The target is a chemotaxis phosphatase CheX-like domain-containing protein from Planctomycetaceae, or possibly a single domain of it. The site considered here is a surface formed by helices and an adjoining loop, and the binder is a 65-residue helical miniprotein. All structures and outcomes described are computed predictions, and none has been measured.

Target sequence: MTEPYASPSAWIIPFCDAATEVFLCMLQATCQIQSIRPPDSAPPLESITIAIDLTGTAPGRVILSVAESVADQFVERLTGFGAEGDLGLLRDIVGEVANMVAGSGKGNLPQLGFLIGTPRQLTAEEFINLSANWPLRQTATLETSFGLCLLDVSWNFQFATPSADTPLPETV

Starting binder sequence: SRKEKKKNSLKEQIKIFMKEVKDLNPEKAIEYSDEELDKMSEKELIKLLLKLQRIVFDLRIAARQ

The predicted pose of the binder on its target:
């Protein structure tokens, strides 16, 4: 009767599905849900953690957190070359993967009106502070060809942003 | 040289994705000549490649039946 995404607790699944598609299509790799943690669990962050804010009538946040070794694989698959310890490149590439996941996840949730923000790096302290203020959060552990990745999705219906005509996404 | 081969490989990948963007949606095409690509640094070429890949991914999803 209801849509598969009728409950907020199910809203991480469209982003997990998006991650599967990005890994297959752009990274030539597999990605599937290993587990989804309950809202009161704090996931351990990995060394490269990127957040994308979602704005509009359904405000939220998508966070992708990966170990450096996984980010190395992202770099190799997207550029054809190794990162060679370039932390800036690693962060930029994980940001692009996160952006593709968020965009595809938005396409899987057409009933929710939100716009995708720009990727930004999070510290563990920032993540803890953000999670404390947001009532709906889930963290998926994704089993991928490159190792485990964390995908965290949070929604904040208590603080719906006034309707905004958000500018076009940032250019490179 | 290894550095020259890396830059040439990046330029070839960029050309492939520029063509795919143009084929999928000419209004979103991003075009650079060989001369313009030759003037770009490795970091600039990587940034352009990633921008193109993001556009291509979005267009591939939109084109699915």
């Amino acid at each position: 009767m209801t849509e598969p995404y009728a409950s907020p607790s199910a809203w991480i699944i469209p982003f997990c599905d998006a991650a599967t598609e990005v890994f297959l299509c752009m990274l030539q790799a597999t990605c599937q849900i290993q587990s989804i943690r309950p809202p009161d669990s704090a996931p351990p962050l990995e060394s490269i953690t990127i957040a994308i804010d979602l704005t509009g009538t359904a405000p939220g946040r998508v966070i992708l957190s990966v170990a450096e070794s996984v980010a190395d694989q992202f770099v190799e698959r997207l550029t054809g070359f190794g990162a060679e310890g370039d932390l800036g490149l690693l962060r930029d590439i994980v940001g692009e993967v996160a952006n593709m996941v968020a965009g595809s996840g938005k396409g899987n949730l057409p009933q929710l009106g939100f716009l995708i923000g720009t990727p930004r790096q999070l510290t563990a302290e920032e993540f803890i502070n953000l999670s404390a203020n947001w009532p709906l959060r889930q963290t998926a552990t994704l089993e991928t060809s490159f190792g485990l990745c964390l995908l965290d999705v949070s929604w904040n219906f208590q603080f719906a942003t006034p309707s905004a005509d958000t500018p076009l996404p940032e250019t490179v | 040289s290894r550095k020259e081969k890396k830059k040439n490989s990046l330029k070839e990948q960029i050309k492939i994705f520029m063509k795919e963007v143009k084929d999928l949606n000419p209004e979103k095409a991003i075009e650079y000549s060989d001369e313009e690509l030759d003037k770009m640094s490795e970091k600039e070429l990587i940034k352009l490649l990633l921008k193109l890949q993001r556009i291509v991914f979005d267009l591939r999803i939109a084109a699915r039946q």

In the starting model, Lys6, Ser9 and Leu10 of the binder's first helix gather around Phe81 in the target loop. The binder's third helix lies across the helical part of the site, which it meets through Leu50, Gln53, Phe57 and Ile61. Each variant is built on, and compared with, the best design so far, termed the parent sequence.

After Q53R/F57L, the predicted affinity for the target is lower. Binder Arg53 keeps the glutamine's hydrogen bond to the backbone of target Leu78 and adds others to the backbones of Met26 and Arg77. Leu57, however, reaches only target Met26 and Met100, whereas the phenylalanine also covers Val22, Cys25 and Ser104. The new hydrogen bonds may not compensate for poorer coverage of this largely nonpolar patch, although the pairing prevents a firm attribution.

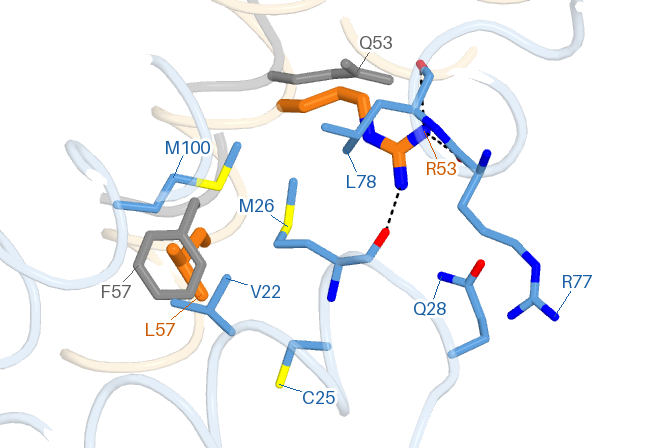
Q53R/F57L near target Val22, Cys25, Met26, Arg77, Leu78 and Met100, with old side chains in gray, new ones in orange and target residues in blue. Here and below, any dashes link polar atoms that lie close in one sampled model; some don't hold up in repeat predictions, and the text doesn't count them.

The modelled effect of K47Y/L50Y is to reduce binding. Neither lysine nor tyrosine at binder position 47 engages the target consistently. Tyr50 retains target Ile93 and Glu96 but exchanges Leu78 for Asp92, while binder Gln13 gains contact with Thr79. The longer aromatic side chain may fit less well than leucine between Leu78 and Ile93, though the loss of Lys47 could also contribute.

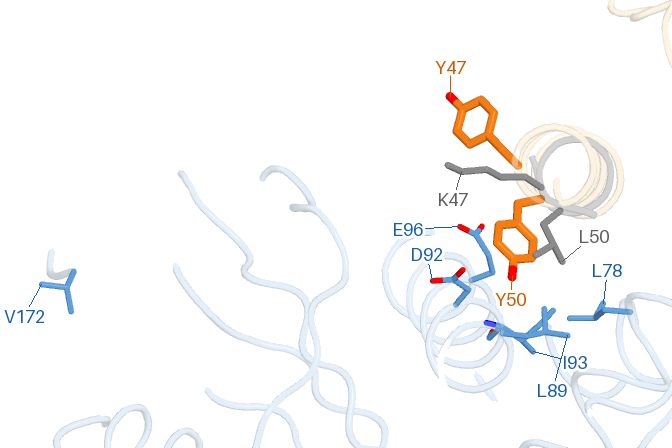
K47Y/L50Y with target Leu78, Leu89, Asp92, Ile93 and Glu96.

Once K6V is introduced, the predicted interaction persists essentially unaltered. Valine rests against target Phe81 as the lysine does, suggesting that a short hydrocarbon side chain can stand in for the lysine's aliphatic stem. The parent sequence is retained.

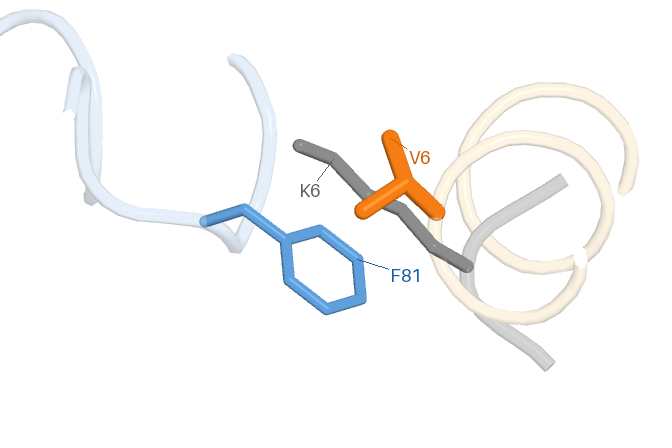
K6V beside target Phe81.

S9N is expected to leave the binder about as potent as the parent sequence. Binder residue 9 trades its contact with target Phe81 for a hydrogen bond to the Gly80 backbone. Elsewhere, binder Ile46 meets Phe81 and Arg54 meets Met100. These changes appear to balance, and the mutation is not adopted.

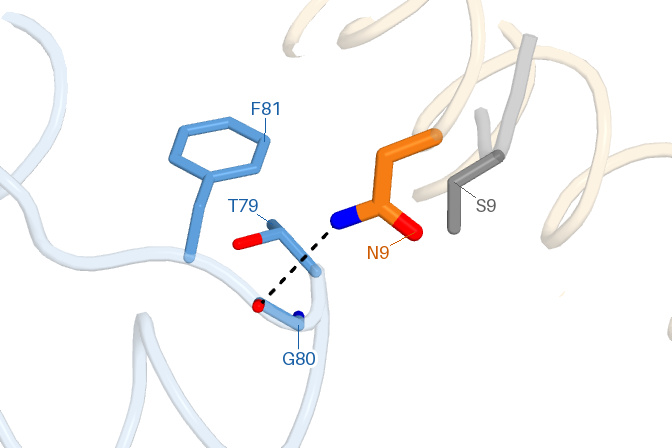
S9N with target Thr79, Gly80 and Phe81.

The computed affinity conferred by R60M far exceeds that of the parent sequence. Both arginine and methionine at this third-helix position only graze target Cys25 and Met26, so the contacts do not account for the gain. One possibility is that an uncharged side chain is better suited to the rim of the nonpolar patch. R60M is carried forward.

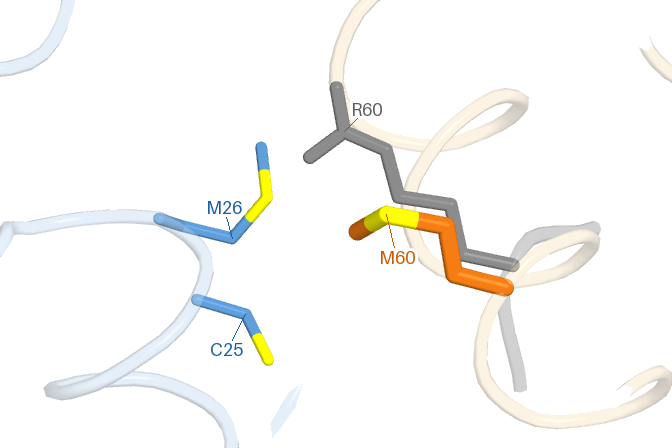
R60M beside target Cys25 and Met26.

After L50R/F57Q, the predicted affinity is much lower. Binder Arg50 has no stable partner, whereas leucine lies against target Leu78, Ile93 and Glu96, and Gln57 keeps only Met100 from the phenylalanine's broad footprint. The binder also moves on the target: Ser9 leaves Phe81, Arg54 leaves Asn99, and Gln13 switches its hydrogen bond from the backbone of Thr79 to that of Arg77. Making both hydrophobic residues polar probably removes the anchors that hold the third helix in place.

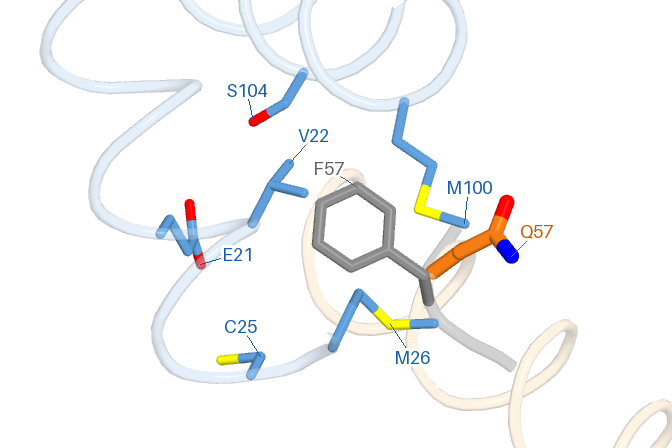
F57Q with target Glu21, Val22, Cys25, Met26, Met100 and Ser104.

In the model, R54Q/M60A reduces binding sharply. Binder Gln54 stays against target Asn99 and adds a hydrogen bond to it, while Ala60 loses even the methionine's light contact with Cys25 and Met26. Either substitution could be responsible. Shortening residue 60 may undo the benefit of methionine, and the glutamine lacks a positive charge that could complement nearby target Glu96.

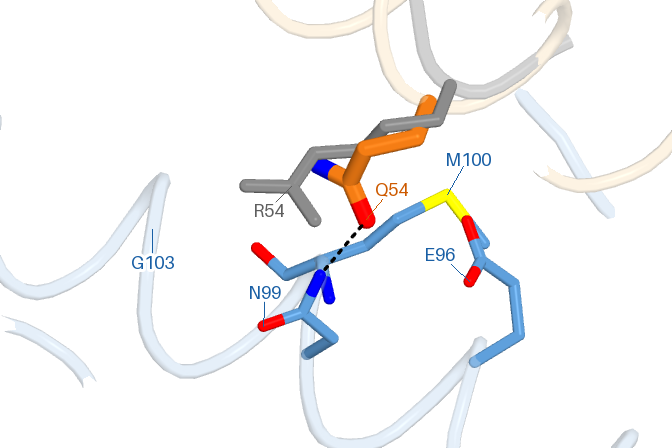
R54Q with target Glu96, Asn99, Met100 and Gly103.

Once K6L is introduced, the predicted interaction weakens greatly. Leucine still contacts target Phe81, and binder Ile46 gains Leu89, so the contacts offer no explanation. Since valine is tolerated here in the starting design, the loss of charge alone is an unlikely cause.

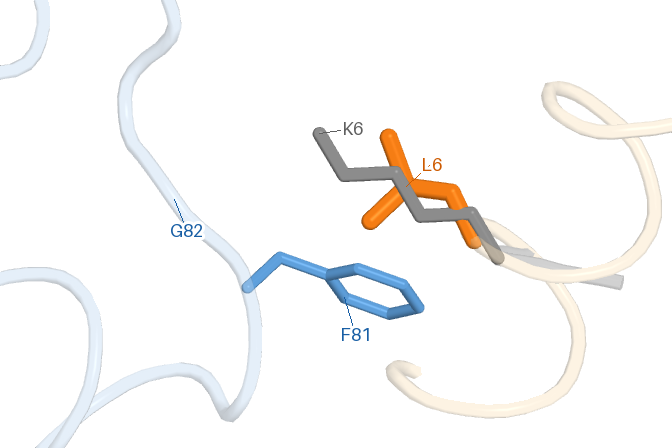
K6L with target Phe81 and Gly82.

K47S is expected to render the binder less potent than the parent sequence. Binder Lys47 lies just within reach of target Asp92, and serine makes no lasting contact. A long cationic side chain may thus be useful near this acidic residue even when direct contact is slight, which could also bear on the earlier K47Y/L50Y result.

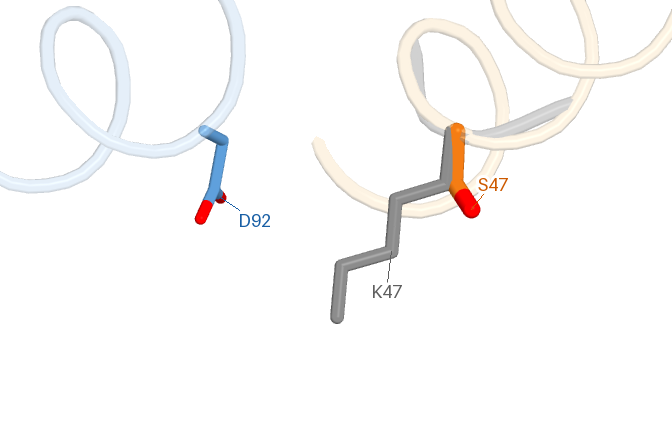
K47S near target Asp92.

The computed affinity conferred by R2F/S9T trails that of the parent sequence. The salt bridge from binder Arg2 to target Glu84 becomes a simple contact with the phenylalanine ring. Thr9 leaves Phe81 and only brushes Thr79, and binder Gln13 loses its hydrogen bond to the Thr79 backbone. The first helix seems to sit less well against the loop, but neither mutation can be singled out.

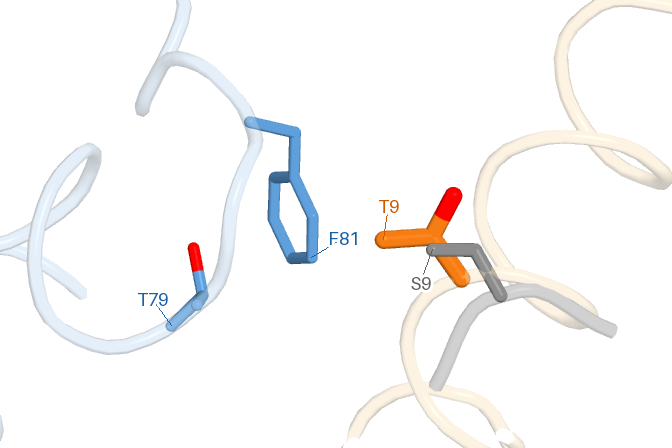
S9T with target Thr79 and Phe81.

After L49Q/R54K, the predicted affinity is far lower. Binder Leu49 has only marginal contact with target Leu78 and Thr79, and glutamine gains a hydrogen bond to the Leu78 backbone. Lys54 meets Asn99 as arginine does, so no lost contact explains the decline. Leu49 may support the binder's own fold, or lysine may be a poor substitute for the broader guanidinium group.

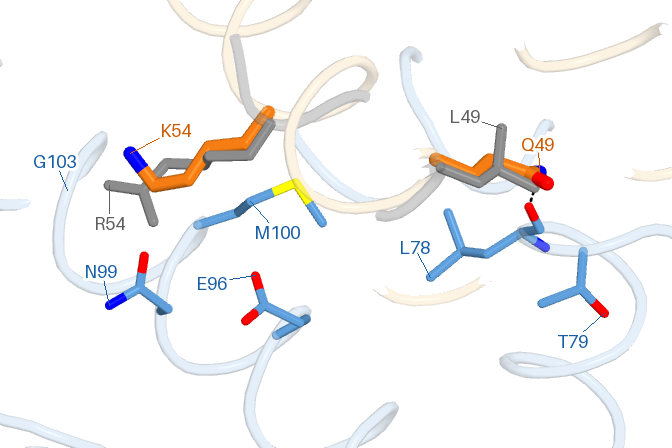
L49Q/R54K with target Leu78, Thr79, Glu96, Asn99 and Met100.

According to the model, Q53M/R54F reduces binding. Binder Met53 keeps contact with target Leu78 but gives up both the backbone hydrogen bond and Met26. Phe54 turns from Asn99 toward Leu78, Ile93 and Glu96, the residues that binder Leu50 covers. The binder is repositioned, gaining a salt bridge from Lys6 to Glu84 and contacts with Leu89, while Leu50 loses Glu96 and Phe57 loses Glu21 and Val22. The added hydrophobic bulk appears to compete with the existing anchors.

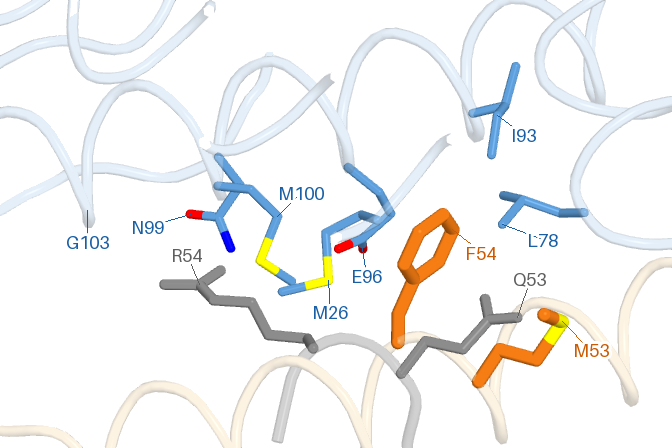
Q53M/R54F with target Met26, Leu78, Ile93, Glu96 and Asn99.

Once R2Y/K5Y is introduced, the predicted interaction strengthens. Binder Tyr2 gives up the salt bridge to target Glu84 and lies against Phe81, as does Tyr5, which replaces a lysine with no regular partner. The two rings probably enclose the loop's phenylalanine more fully, although their contributions cannot be separated. The result also suggests that the salt bridge is dispensable, and so need not explain the R2F/S9T outcome. Both tyrosines enter the parent sequence.

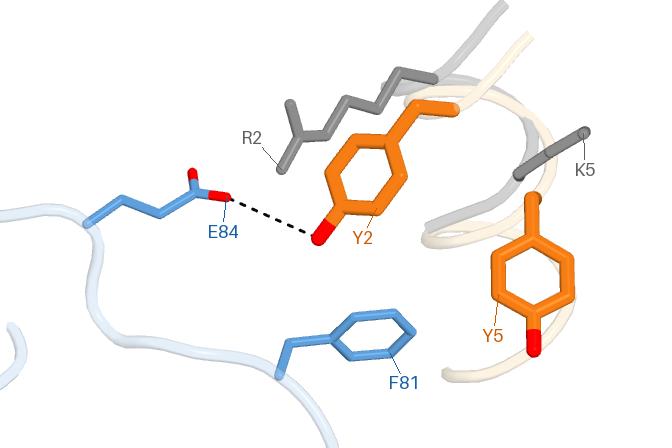
R2Y/K5Y with target Phe81 and Glu84.

V56A/D58N is expected to render the binder more potent than the parent sequence. Binder residue 56 stays clear of the target, Asn58 just reaches target Asn99, and Met60 now settles against Cys25. These small changes explain little directly. Alanine favors helix formation more than valine does, and removing a negative charge may suit a site bearing several acidic residues. Both mutations are kept.

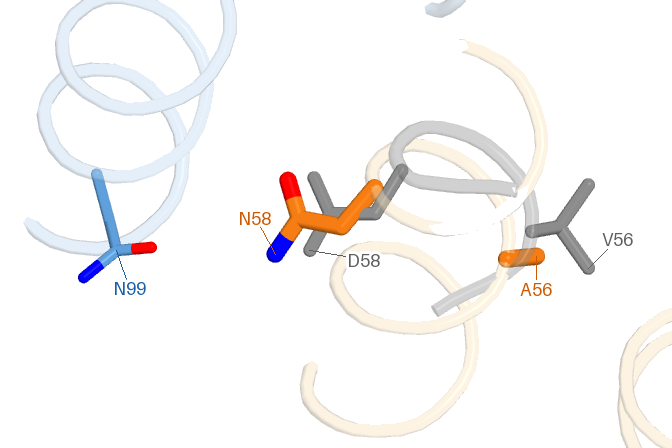
V56A/D58N near target Asn99.

The computed affinity conferred by K43H/F57E falls far below that of the parent sequence. Binder residue 43 merely exchanges a faint contact with target Asp86 for one with Asp92. Glu57 retains Met26 and Met100 but loses Glu21, Val22, Cys25 and Ser104, while binder Met60 leaves Cys25 and Ile61 moves from Glu21 to Ser104. A carboxylate on this nonpolar patch is the likelier cause, consistent with the losses predicted for the other variants lacking Phe57.

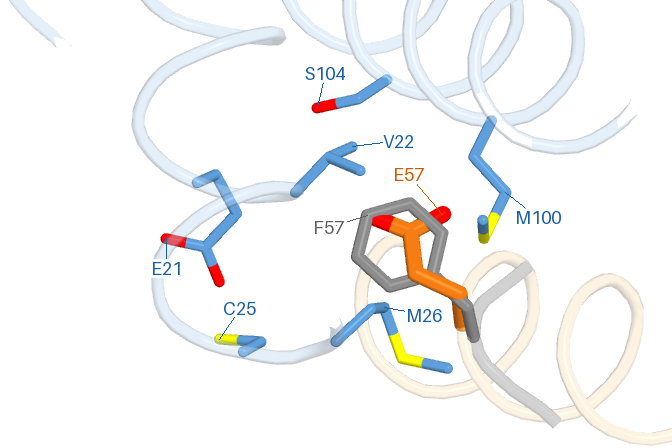
F57E with target Glu21, Val22, Cys25, Met26, Met100 and Ser104.

After R54P/R64H, the predicted affinity is lower. In the current parent sequence, binder Arg54 and Arg64 form salt bridges with target Glu96 and Glu21, respectively, and both are lost. Pro54 still touches Glu96 and Met100 but not Asn99, His64 has no consistent partner, and binder Leu50 loses Leu78. Besides the missing charge pairs, proline may distort the third helix because it cannot donate a backbone hydrogen bond.

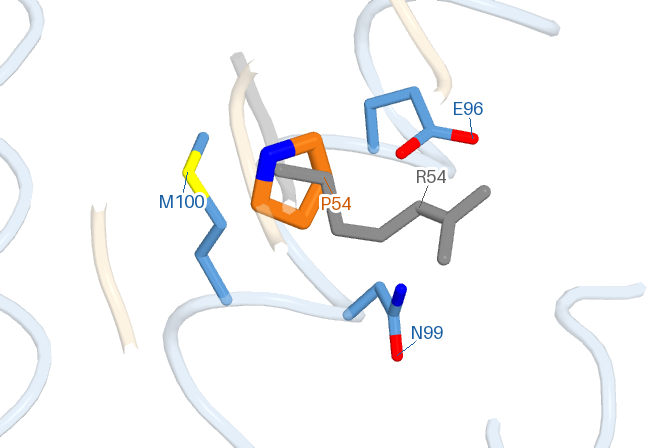
R54P with target Glu96, Asn99 and Met100.

The modelled effect of L10N is to reduce binding. Binder Leu10 sits against target Phe81, whereas asparagine only skims Phe81 and Thr79, and the hydrogen bond from binder Gln13 to the Thr79 backbone disappears. A small polar amide is probably a poor partner for the aromatic ring, and the looser fit may extend to the next helical turn.

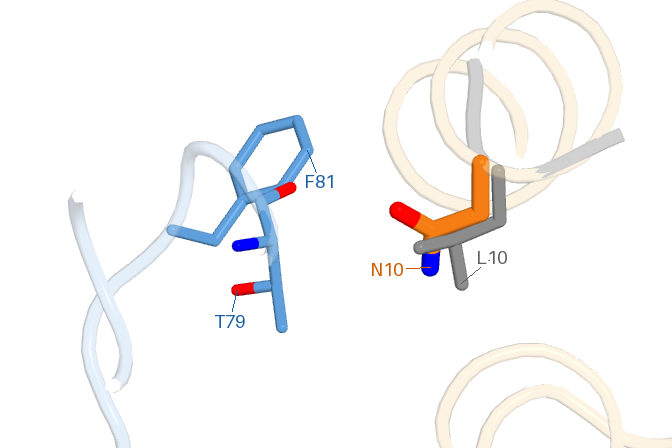
L10N with target Thr79 and Phe81.

The best design overall carries R2Y/K5Y/V56A/D58N/R60M. Its predicted binding is far stronger than that of the starting design, and its interface is modelled with confidence.

Final binder sequence: SYKEYKKNSLKEQIKIFMKEVKDLNPEKAIEYSDEELDKMSEKELIKLLLKLQRIAFNLMIAARQ

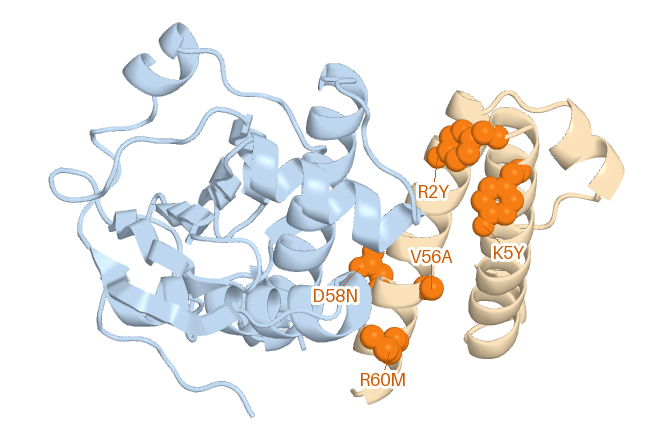
The final complex, with the target in pale blue, the binder in pale orange and side chains that differ from the start as orange spheres.

Taken together, the predictions favor a binder that covers three hydrophobic features of the target. The loop residue Phe81 is best surrounded by binder Tyr2, Tyr5, Lys6, Ser9 and Leu10. Target Leu78 and Ile93 suit an aliphatic side chain, Leu50. The patch formed by target Val22, Cys25, Met26 and Met100 suits a large aromatic residue, Phe57, with Met60 at its rim and Ile61 alongside against Glu21.

Around these anchors, the favored design uses binder Gln13 and Gln53 to hydrogen-bond to the target backbone at Thr79 and Leu78. It pairs binder Lys47, Arg54 and Arg64 with target Asp92, Glu96 and Glu21, and has alanine at position 56 and a neutral asparagine at 58. The evidence is most direct for Leu10, Lys47 and Met60, each tested alone, while that for Leu50, Arg54 and Phe57 comes from paired mutations. The predictions argue against polar or charged replacements at binder positions 10, 50 and 57, smaller side chains at 47 and 57, leucine at 6, and exchanging Arg54, even for lysine. They also give no support to adding hydrogen bonds at the expense of nonpolar coverage.